Side-chain swaps in a minibinder against a fungal KH domain

The starting design is a 63-residue minibinder that lays two helices against the KH domain of K homology domain-containing protein 4 from Mycosarcoma maydis.

Target sequence: FKSTSSIKVPRADVFDVAPASSPPAKESIKEDVRRKLDEVQTATGATITLKNSEVRGADLGYGLETERIVEVLVSGTFESVELARVKVLVILD

Starting design: MASRRRRRRRRRRLRANKQYLQNKLRSLERELKKSKNAKMSRELASRISFLKFLIRYIDDLLN

Folding the sequences together gives this model.
């Protein structure tokens, strides 16, 4: 059976953030982050998807203030998902 | 200075994930105690063993 889990991280850790007055639609994933996430998918077999979220960072317990967040969705086997979660947390600063 | 702030942020994230894994481990241990199926019990035991490995792995990263 497949498992799914999500990790809520600051959007600025994943995307090149546009100036404060710009809409989020113009933000692109950081190239080094994209590459590292691809490596995690290959190494673990997990599938990683990015999803926008309305949740503010202060509610997450990761020391995130009022930052916009993105959800990193991880799916695969139990072991793949849990290993991929740890690897993702390591590559985000 | 920037290196120290980055290390503190990484450590907080790793500690949070350790707590998440410990909660999941406790939940799986409860399910194992309730399990009446040998195949299910073996699967739960395997997942419990894997979570214990990940918790040690995170502890190593924190040291």
């Amino acid at each position: 059976f497949k498992s799914t889990s999500s990790i809520k991280v600051p959007r600025a850790d994943v995307f090149d953030v546009a100036p404060a007055s710009s809409p989020p639609a113009k933000e692109s994933i950081k190239e080094d982050v994209r590459r590292k996430l691809d490596e995690v998918q290959t190494a673990t077999g997990a599938t990683i998807t990015l999803k926008n979220s309305e949740v503010r960072g202060a509610d997450l317990g990761y020391g995130l203030e009022t930052e916009r967040i993105v959800e990193v969705l991880v799916s695969g086997t139990f072991e793949s998902v849990e290993l991929a979660r740890v690897k993702v947390l390591v590559i985000l600063d | 200075m920037a290196s120290r702030r980055r290390r503190r942020r990484r450590r907080r994230r790793l500690r949070a994930n350790k707590q998440y894994l410990q909660n999941k481990l406790r939940s799986l241990e409860r399910e194992l105690k309730k399990s009446k199926n040998a195949k299910m019990s073996r699967e739960l035991a395997s997942r419990i063993s894997f979570l214990k490995f990940l918790i040690r792995y995170i502890d190593d990263l924190l040291n």

Binder helix 1 runs from target Asp93 and Asp13, past Leu89 and Arg85, to Glu82 and Phe78. Helix 2 lies alongside, covering target Phe78, Glu79, Glu82 and Val86. Every structure and outcome here reflects how a predictive model sees the interface, and none is an experimental measurement. Swaps are always in the binder, and each variant is built on and compared with the incumbent, the best design so far.

1. Arg13 to Glu and Ser46 to Val. Arg13 forms a salt bridge with target Asp13 and a hydrogen bond to the backbone of target Leu92, while Ser46 grazes target Glu79. The variant comes out behind in the prediction. Glu13 keeps neither bond, and Val46 remains peripheral. Reversing the charge beside an acidic partner is the likely cost.

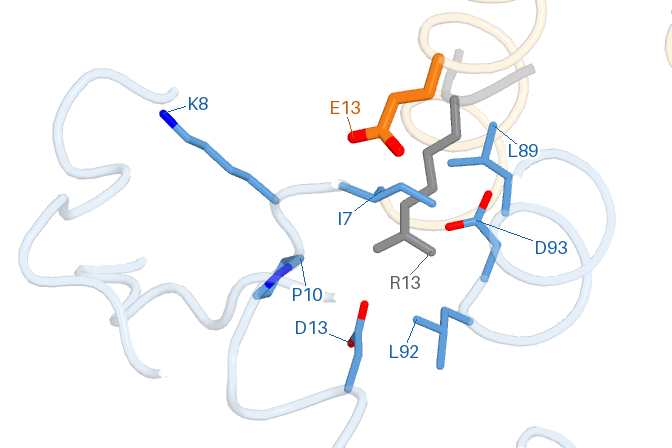
Arg13 to Glu, with the old side chain gray, the new one orange, and target residues including Asp13, Leu89 and Leu92 blue. Only one of the repeated predictions is pictured each time, with dashes for its possible hydrogen bonds; only those that persist from model to model count as bonds in the text.

2. Leu21 to Glu and Arg47 to Ala. Leu21 just reaches target Glu82, and Arg47 rests on target Phe78. The calculation disfavors the pair. Ala47 still meets the ring, but Glu21 puts a negative charge beside target Glu82, which loses its hold on binder Tyr20. Repulsion plausibly outweighs a new salt bridge from binder Lys24 to that glutamate.

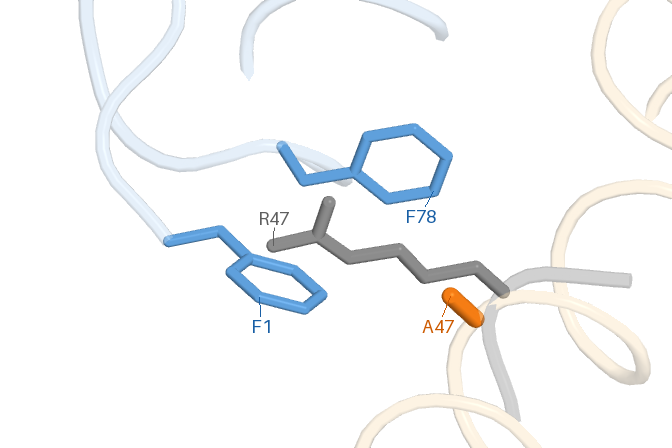
Arg47 to Ala, with target Phe1 and Phe78.

3. Phe50 to Ile and Leu54 to Met. The original residues lie against target Glu79 and Glu82, respectively. This variant falls far behind in the prediction. The binder cannot be placed reliably, so no contacts explain the result. Helix 2 may depend on side-chain shape here, since both replacements are still hydrophobic.

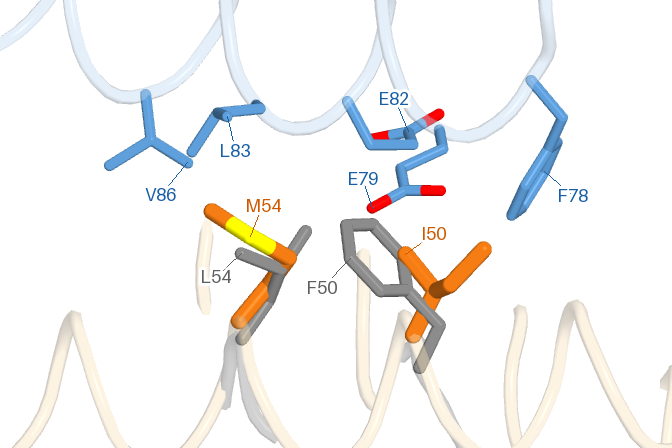
Phe50 to Ile and Leu54 to Met, with target Glu79, Glu82 and Leu83.

4. Tyr20 to Trp and Arg47 to Met. Tyr20 hydrogen-bonds to target Glu82 and leans on both it and target Arg85; Arg47 contacts target Phe78. The combination is strongly disfavored by the calculation, and no dependable arrangement emerges. A bulky indole lacking the tyrosine hydroxyl may fit poorly, though either swap could be responsible.

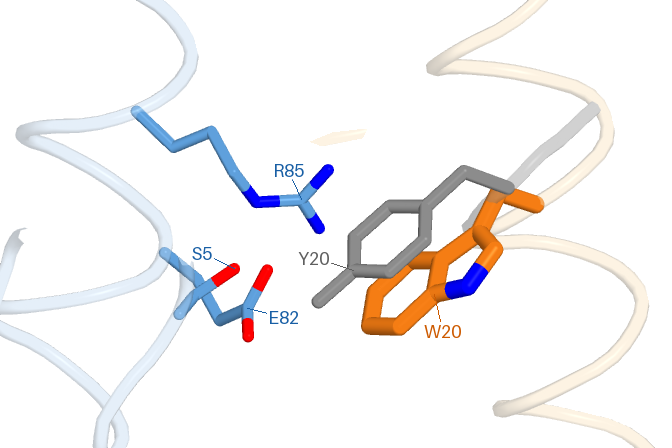
Tyr20 to Trp, with target Ser5, Glu82 and Arg85.

5. Asn17 to Glu and Phe50 to Tyr. Asn17 hydrogen-bonds to target Arg85 and touches target Leu89, while Phe50 sits on target Glu79. The variant comes out ahead in the prediction and becomes the incumbent, carrying both swaps forward. Glu17 forms a salt bridge with target Arg85 and keeps the leucine contact, despite lying near target Glu82. Tyr50 adds a hydrogen bond to the backbone of target Glu79, and binder Lys24 gains a salt bridge with target Glu82. These polar links probably account for the gain, but their shares are not separated.

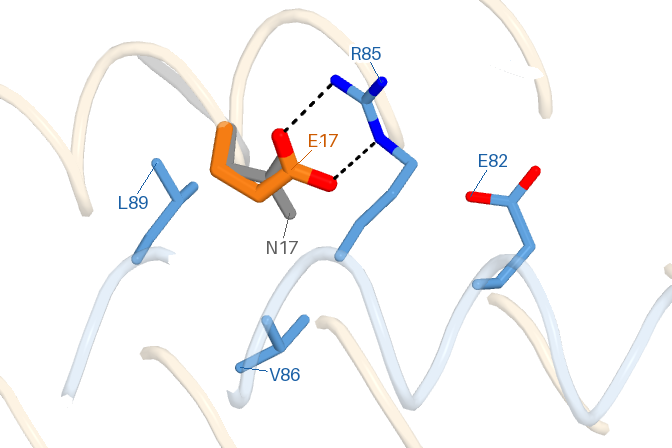
Asn17 to Glu, with target Glu82, Arg85 and Leu89.

6. Glu17 to His and Arg47 to Lys. Glu17 pairs with target Arg85 and touches target Leu89; Arg47 lies on target Phe78. The prediction puts this variant far behind. Both replacements preserve the packing, but the salt bridge at position 17 disappears, as does the hydrogen bond from binder Tyr20 to target Glu82. A mostly neutral histidine seems a poor substitute for a carboxylate opposite arginine.

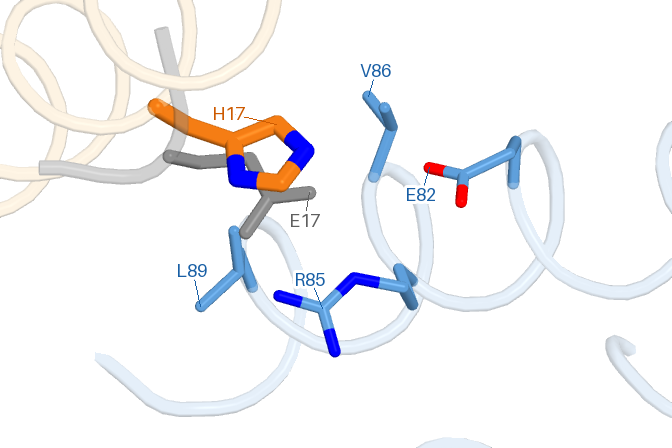
Glu17 to His, with target Glu82, Arg85 and Leu89.

7. Arg6 to Glu and Lys24 to Trp. Arg6 rests against target Asp93, while Lys24 touches target Phe78 and bridges to target Glu82. The calculation heavily disfavors the variant and gives no trustworthy placement. An acid near the target aspartate, or a large ring replacing a paired lysine, could be the cause, but there are no contacts to check.

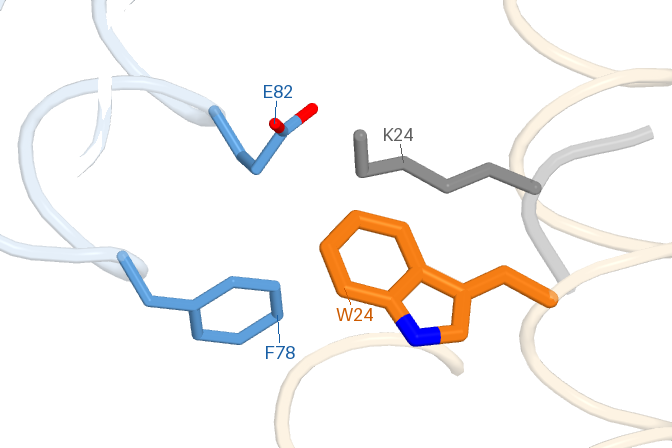
Lys24 to Trp, with target Phe78 and Glu82.

8. Arg10 to Leu and Tyr50 to Phe. Arg10 contacts target Asp93, and Tyr50 lies on target Glu79 and bonds to its backbone. The variant comes out about level, so the incumbent stays. Leu10 touches target Val90 as well as Asp93, while Phe50 keeps the packing without the hydrogen bond. Either the hydroxyl matters little or the new hydrophobic contact offsets its loss.

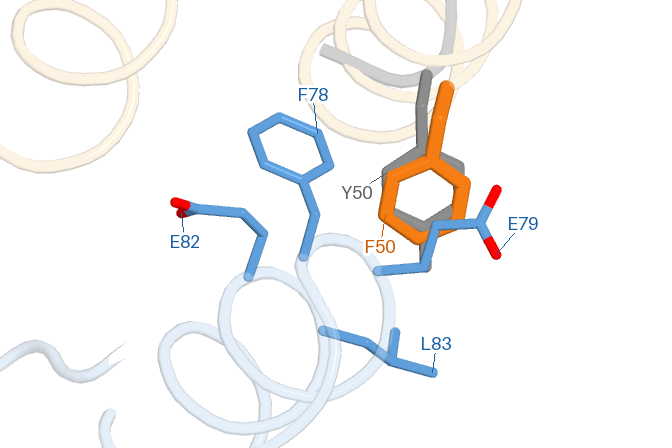
Tyr50 to Phe, with target Phe78, Glu79 and Leu83.

9. Tyr20 to Arg and Leu21 to Lys. Tyr20 hydrogen-bonds to target Glu82 and leans on target Arg85; Leu21 only brushes the glutamate. The pair is favored by the calculation, and both swaps enter the incumbent. Each new residue forms a salt bridge with target Glu82. Lys21 also bonds to that residue's backbone, and Arg20 to target Ser5. This network appears to outweigh the nearby positive charge of target Arg85 and the loss of the binder's Lys24 salt bridge and Tyr50 hydrogen bond.

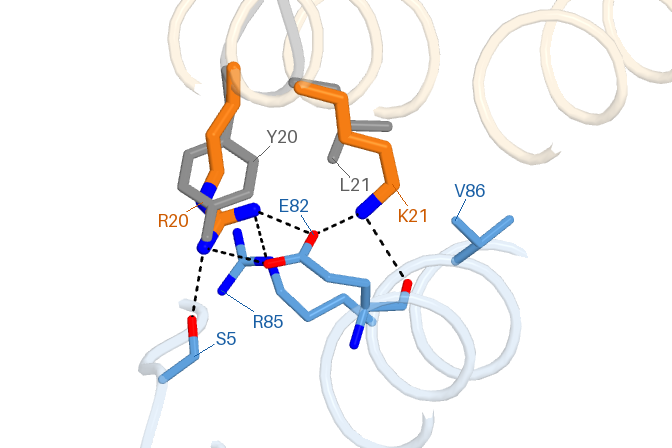
Tyr20 to Arg and Leu21 to Lys, with target Ser5, Glu82 and Arg85.

10. Arg20 to Pro and Lys21 to Gln. Both outgoing residues pair with target Glu82. The variant lands far behind in the prediction, with its position on the target unresolved. Removing both charges probably hurts, and proline, lacking a backbone amide hydrogen, may also distort helix 1.

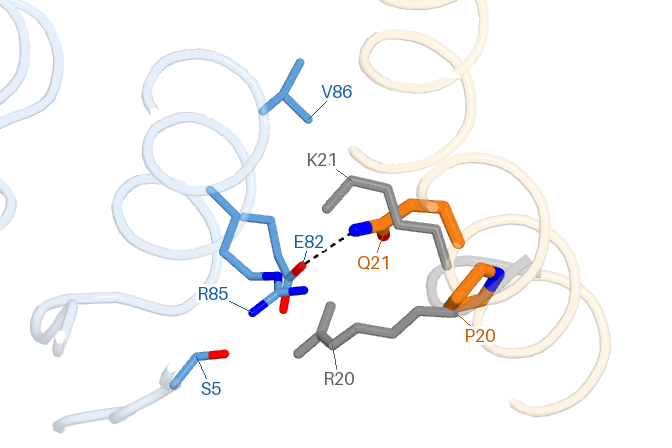
Arg20 to Pro and Lys21 to Gln, with target Ser5, Glu82 and Arg85.

11. Ser3 to Arg and Tyr50 to Phe. Ser3 has no consistent partner, and Tyr50 now simply rests on target Glu79. The calculation finds little difference, and neither swap is kept. Arg3 also lacks a lasting contact, while Phe50 preserves the packing. The ring therefore seems sufficient at position 50 in this background.

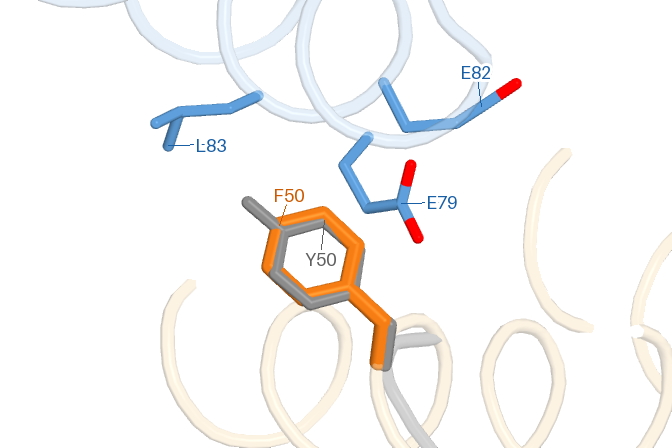
Tyr50 to Phe, with target Glu79, Glu82 and Leu83.

12. Leu14 to Arg and Leu28 to Pro. Leu14 skims target Val86, Leu89 and Val90, and Leu28 sits against target Phe78. The variant is disfavored by the calculation. Arg14 gains a salt bridge with target Asp93, but Pro28 loses the ring contact and binder Arg10 leaves target Val90. Lost packing and a proline in the helix may cost more than the bridge returns.

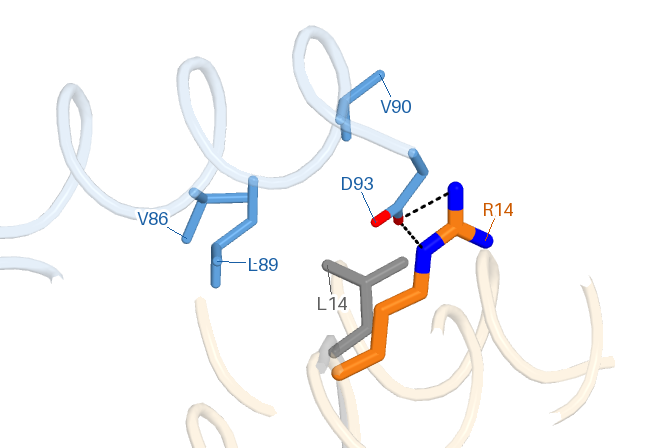
Leu14 to Arg, with target Leu89, Val90 and Asp93.

13. Lys21 to His and Tyr57 to Leu. Lys21 holds both the side chain and backbone of target Glu82, while Tyr57 covers target Val86. This pair comes out behind in the prediction. His21 hydrogen-bonds to the glutamate without a salt bridge, and Leu57 only grazes target Leu83 and Val86. The missing charge and the reduced coverage could both contribute.

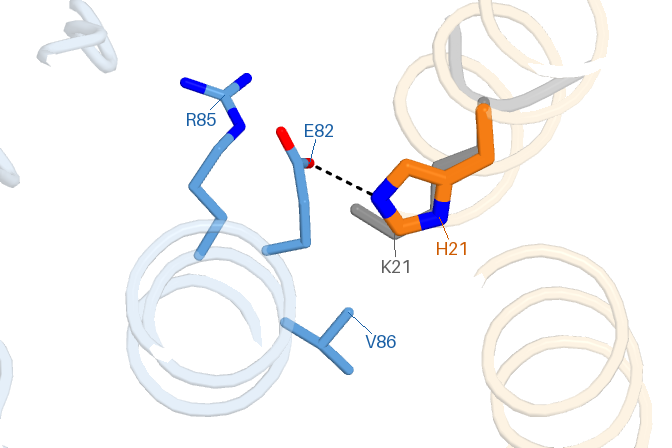
Lys21 to His, with target Glu82, Arg85 and Val86.

14. Glu17 to Arg and Lys24 to Ala. Glu17 bridges to target Arg85, and Lys24 touches target Phe78. The calculation strongly disfavors the variant. The binder sits differently, with Arg17 finding no stable partner and Ala24 against target Phe78, Glu79 and Glu82. Repulsion between the new arginine and target Arg85 may drive the move.

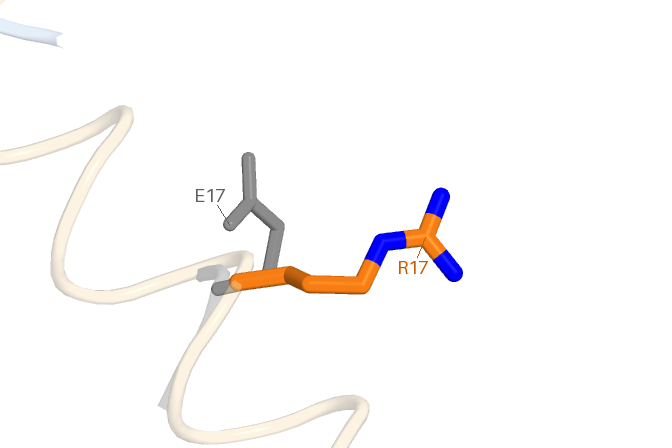
Glu17 to Arg, with the previous binder overlaid on the variant's pose and no target residue near enough to draw.

15. Arg9 to His and Ile58 to Phe. Arg9 forms a salt bridge with target Asp13 and bonds to the backbone of target Asp93; Ile58 contacts target Val86. The prediction places the variant behind. His9 merely brushes target Tyr62, and binder Arg20 loses its bond to target Ser5. Since Phe58 keeps the valine contact, the loss of Arg9 is the likelier cause.

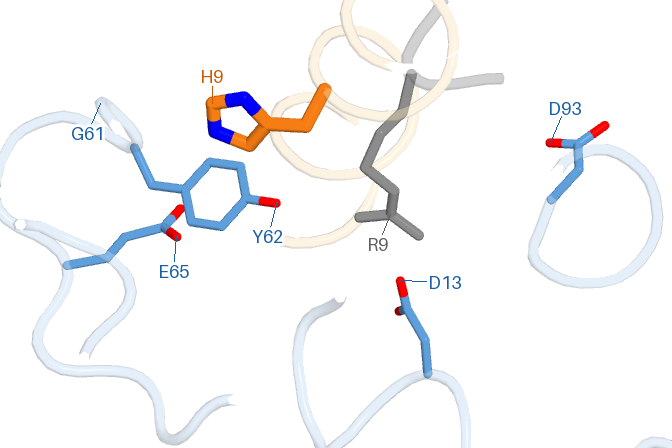
Arg9 to His, with target Asp13, Tyr62 and Asp93.

16. Arg10 to Leu and Lys21 to His. Arg10 now lies on target Val90, and Lys21 pairs with target Glu82. The variant comes out behind in the prediction. Leu10 touches target Asp93, and His21 meets the glutamate without bonding. Binder Arg13 and Arg20 lose their hydrogen bonds to target Leu92 and Ser5. Suspicion falls mainly on histidine, because Leu10 is tolerated in variant 8 and His21 also features in variant 13.

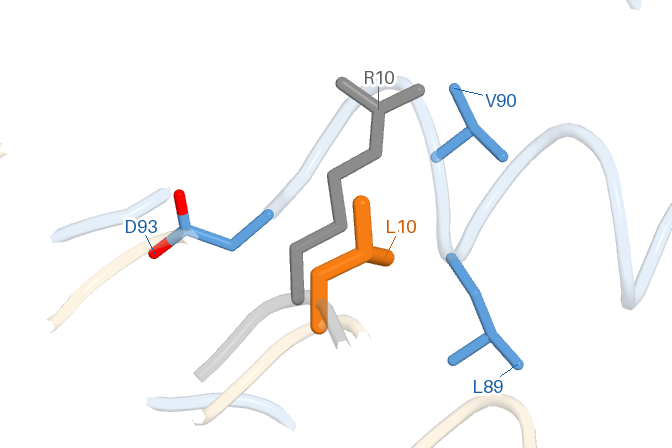
Arg10 to Leu, with target Leu89, Val90 and Asp93.

17. Glu17 to Leu and Arg47 to Glu. Glu17 engages target Arg85 and Leu89, and Arg47 rests on target Phe78. The pair is strongly disfavored by the calculation, which yields no reliable complex to inspect. Leucine cannot supply the salt bridge, and Glu47 may be unwelcome near target Glu79, but both explanations are conjecture.

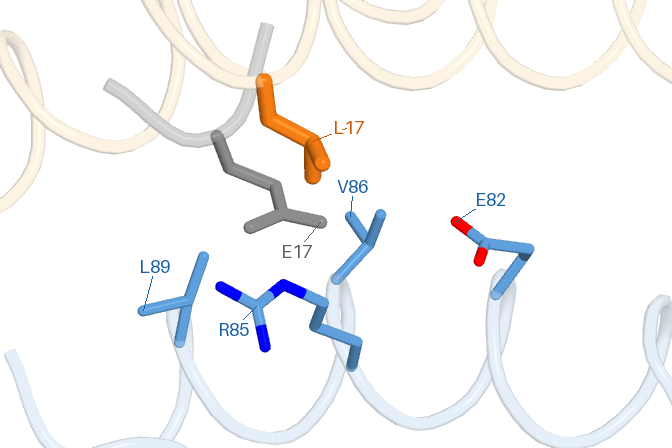
Glu17 to Leu, with target Glu82, Arg85 and Leu89.

The best design overall is variant 9, carrying Asn17 to Glu, Tyr20 to Arg, Leu21 to Lys and Phe50 to Tyr. It comes out far ahead of the start in the prediction, with a confidently modelled interface.

Final design: MASRRRRRRRRRRLRAEKQRKQNKLRSLERELKKSKNAKMSRELASRISYLKFLIRYIDDLLN

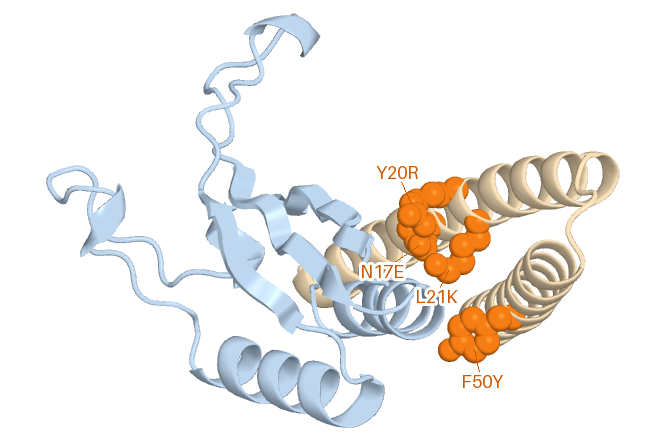
The final complex, with the target pale blue, the binder pale orange and side chains that differ from the start as orange spheres.

For this target, the predictions favor matched charges along binder helix 1. At the center, they prefer glutamate at position 17, facing target Arg85, and long basic side chains at 20 and 21, reaching target Glu82. Toward the amino terminus, they favor keeping arginines at 9 and 13, which pair with target Asp13 and bond to the backbone of target Asp93 and Leu92. All swaps come in pairs, so these individual preferences are inferred.

The favored design surrounds those charges with packing. Binder Lys24, Leu28, Arg47 and Leu51 gather around target Phe78, and binder Tyr57 and Ile58 cover target Val86. Position 50 accepts either tyrosine or phenylalanine against target Glu79, and binder Leu54 rests on target Glu82 and Leu83.

The calculations disfavor variants that remove the acid at 17, strip the positive charge from 9, 13 or 21, introduce acids at 6, 13, 21 or 47, put tryptophan at 20 or 24, reshape 50 and 54 together, or place proline within helix 1.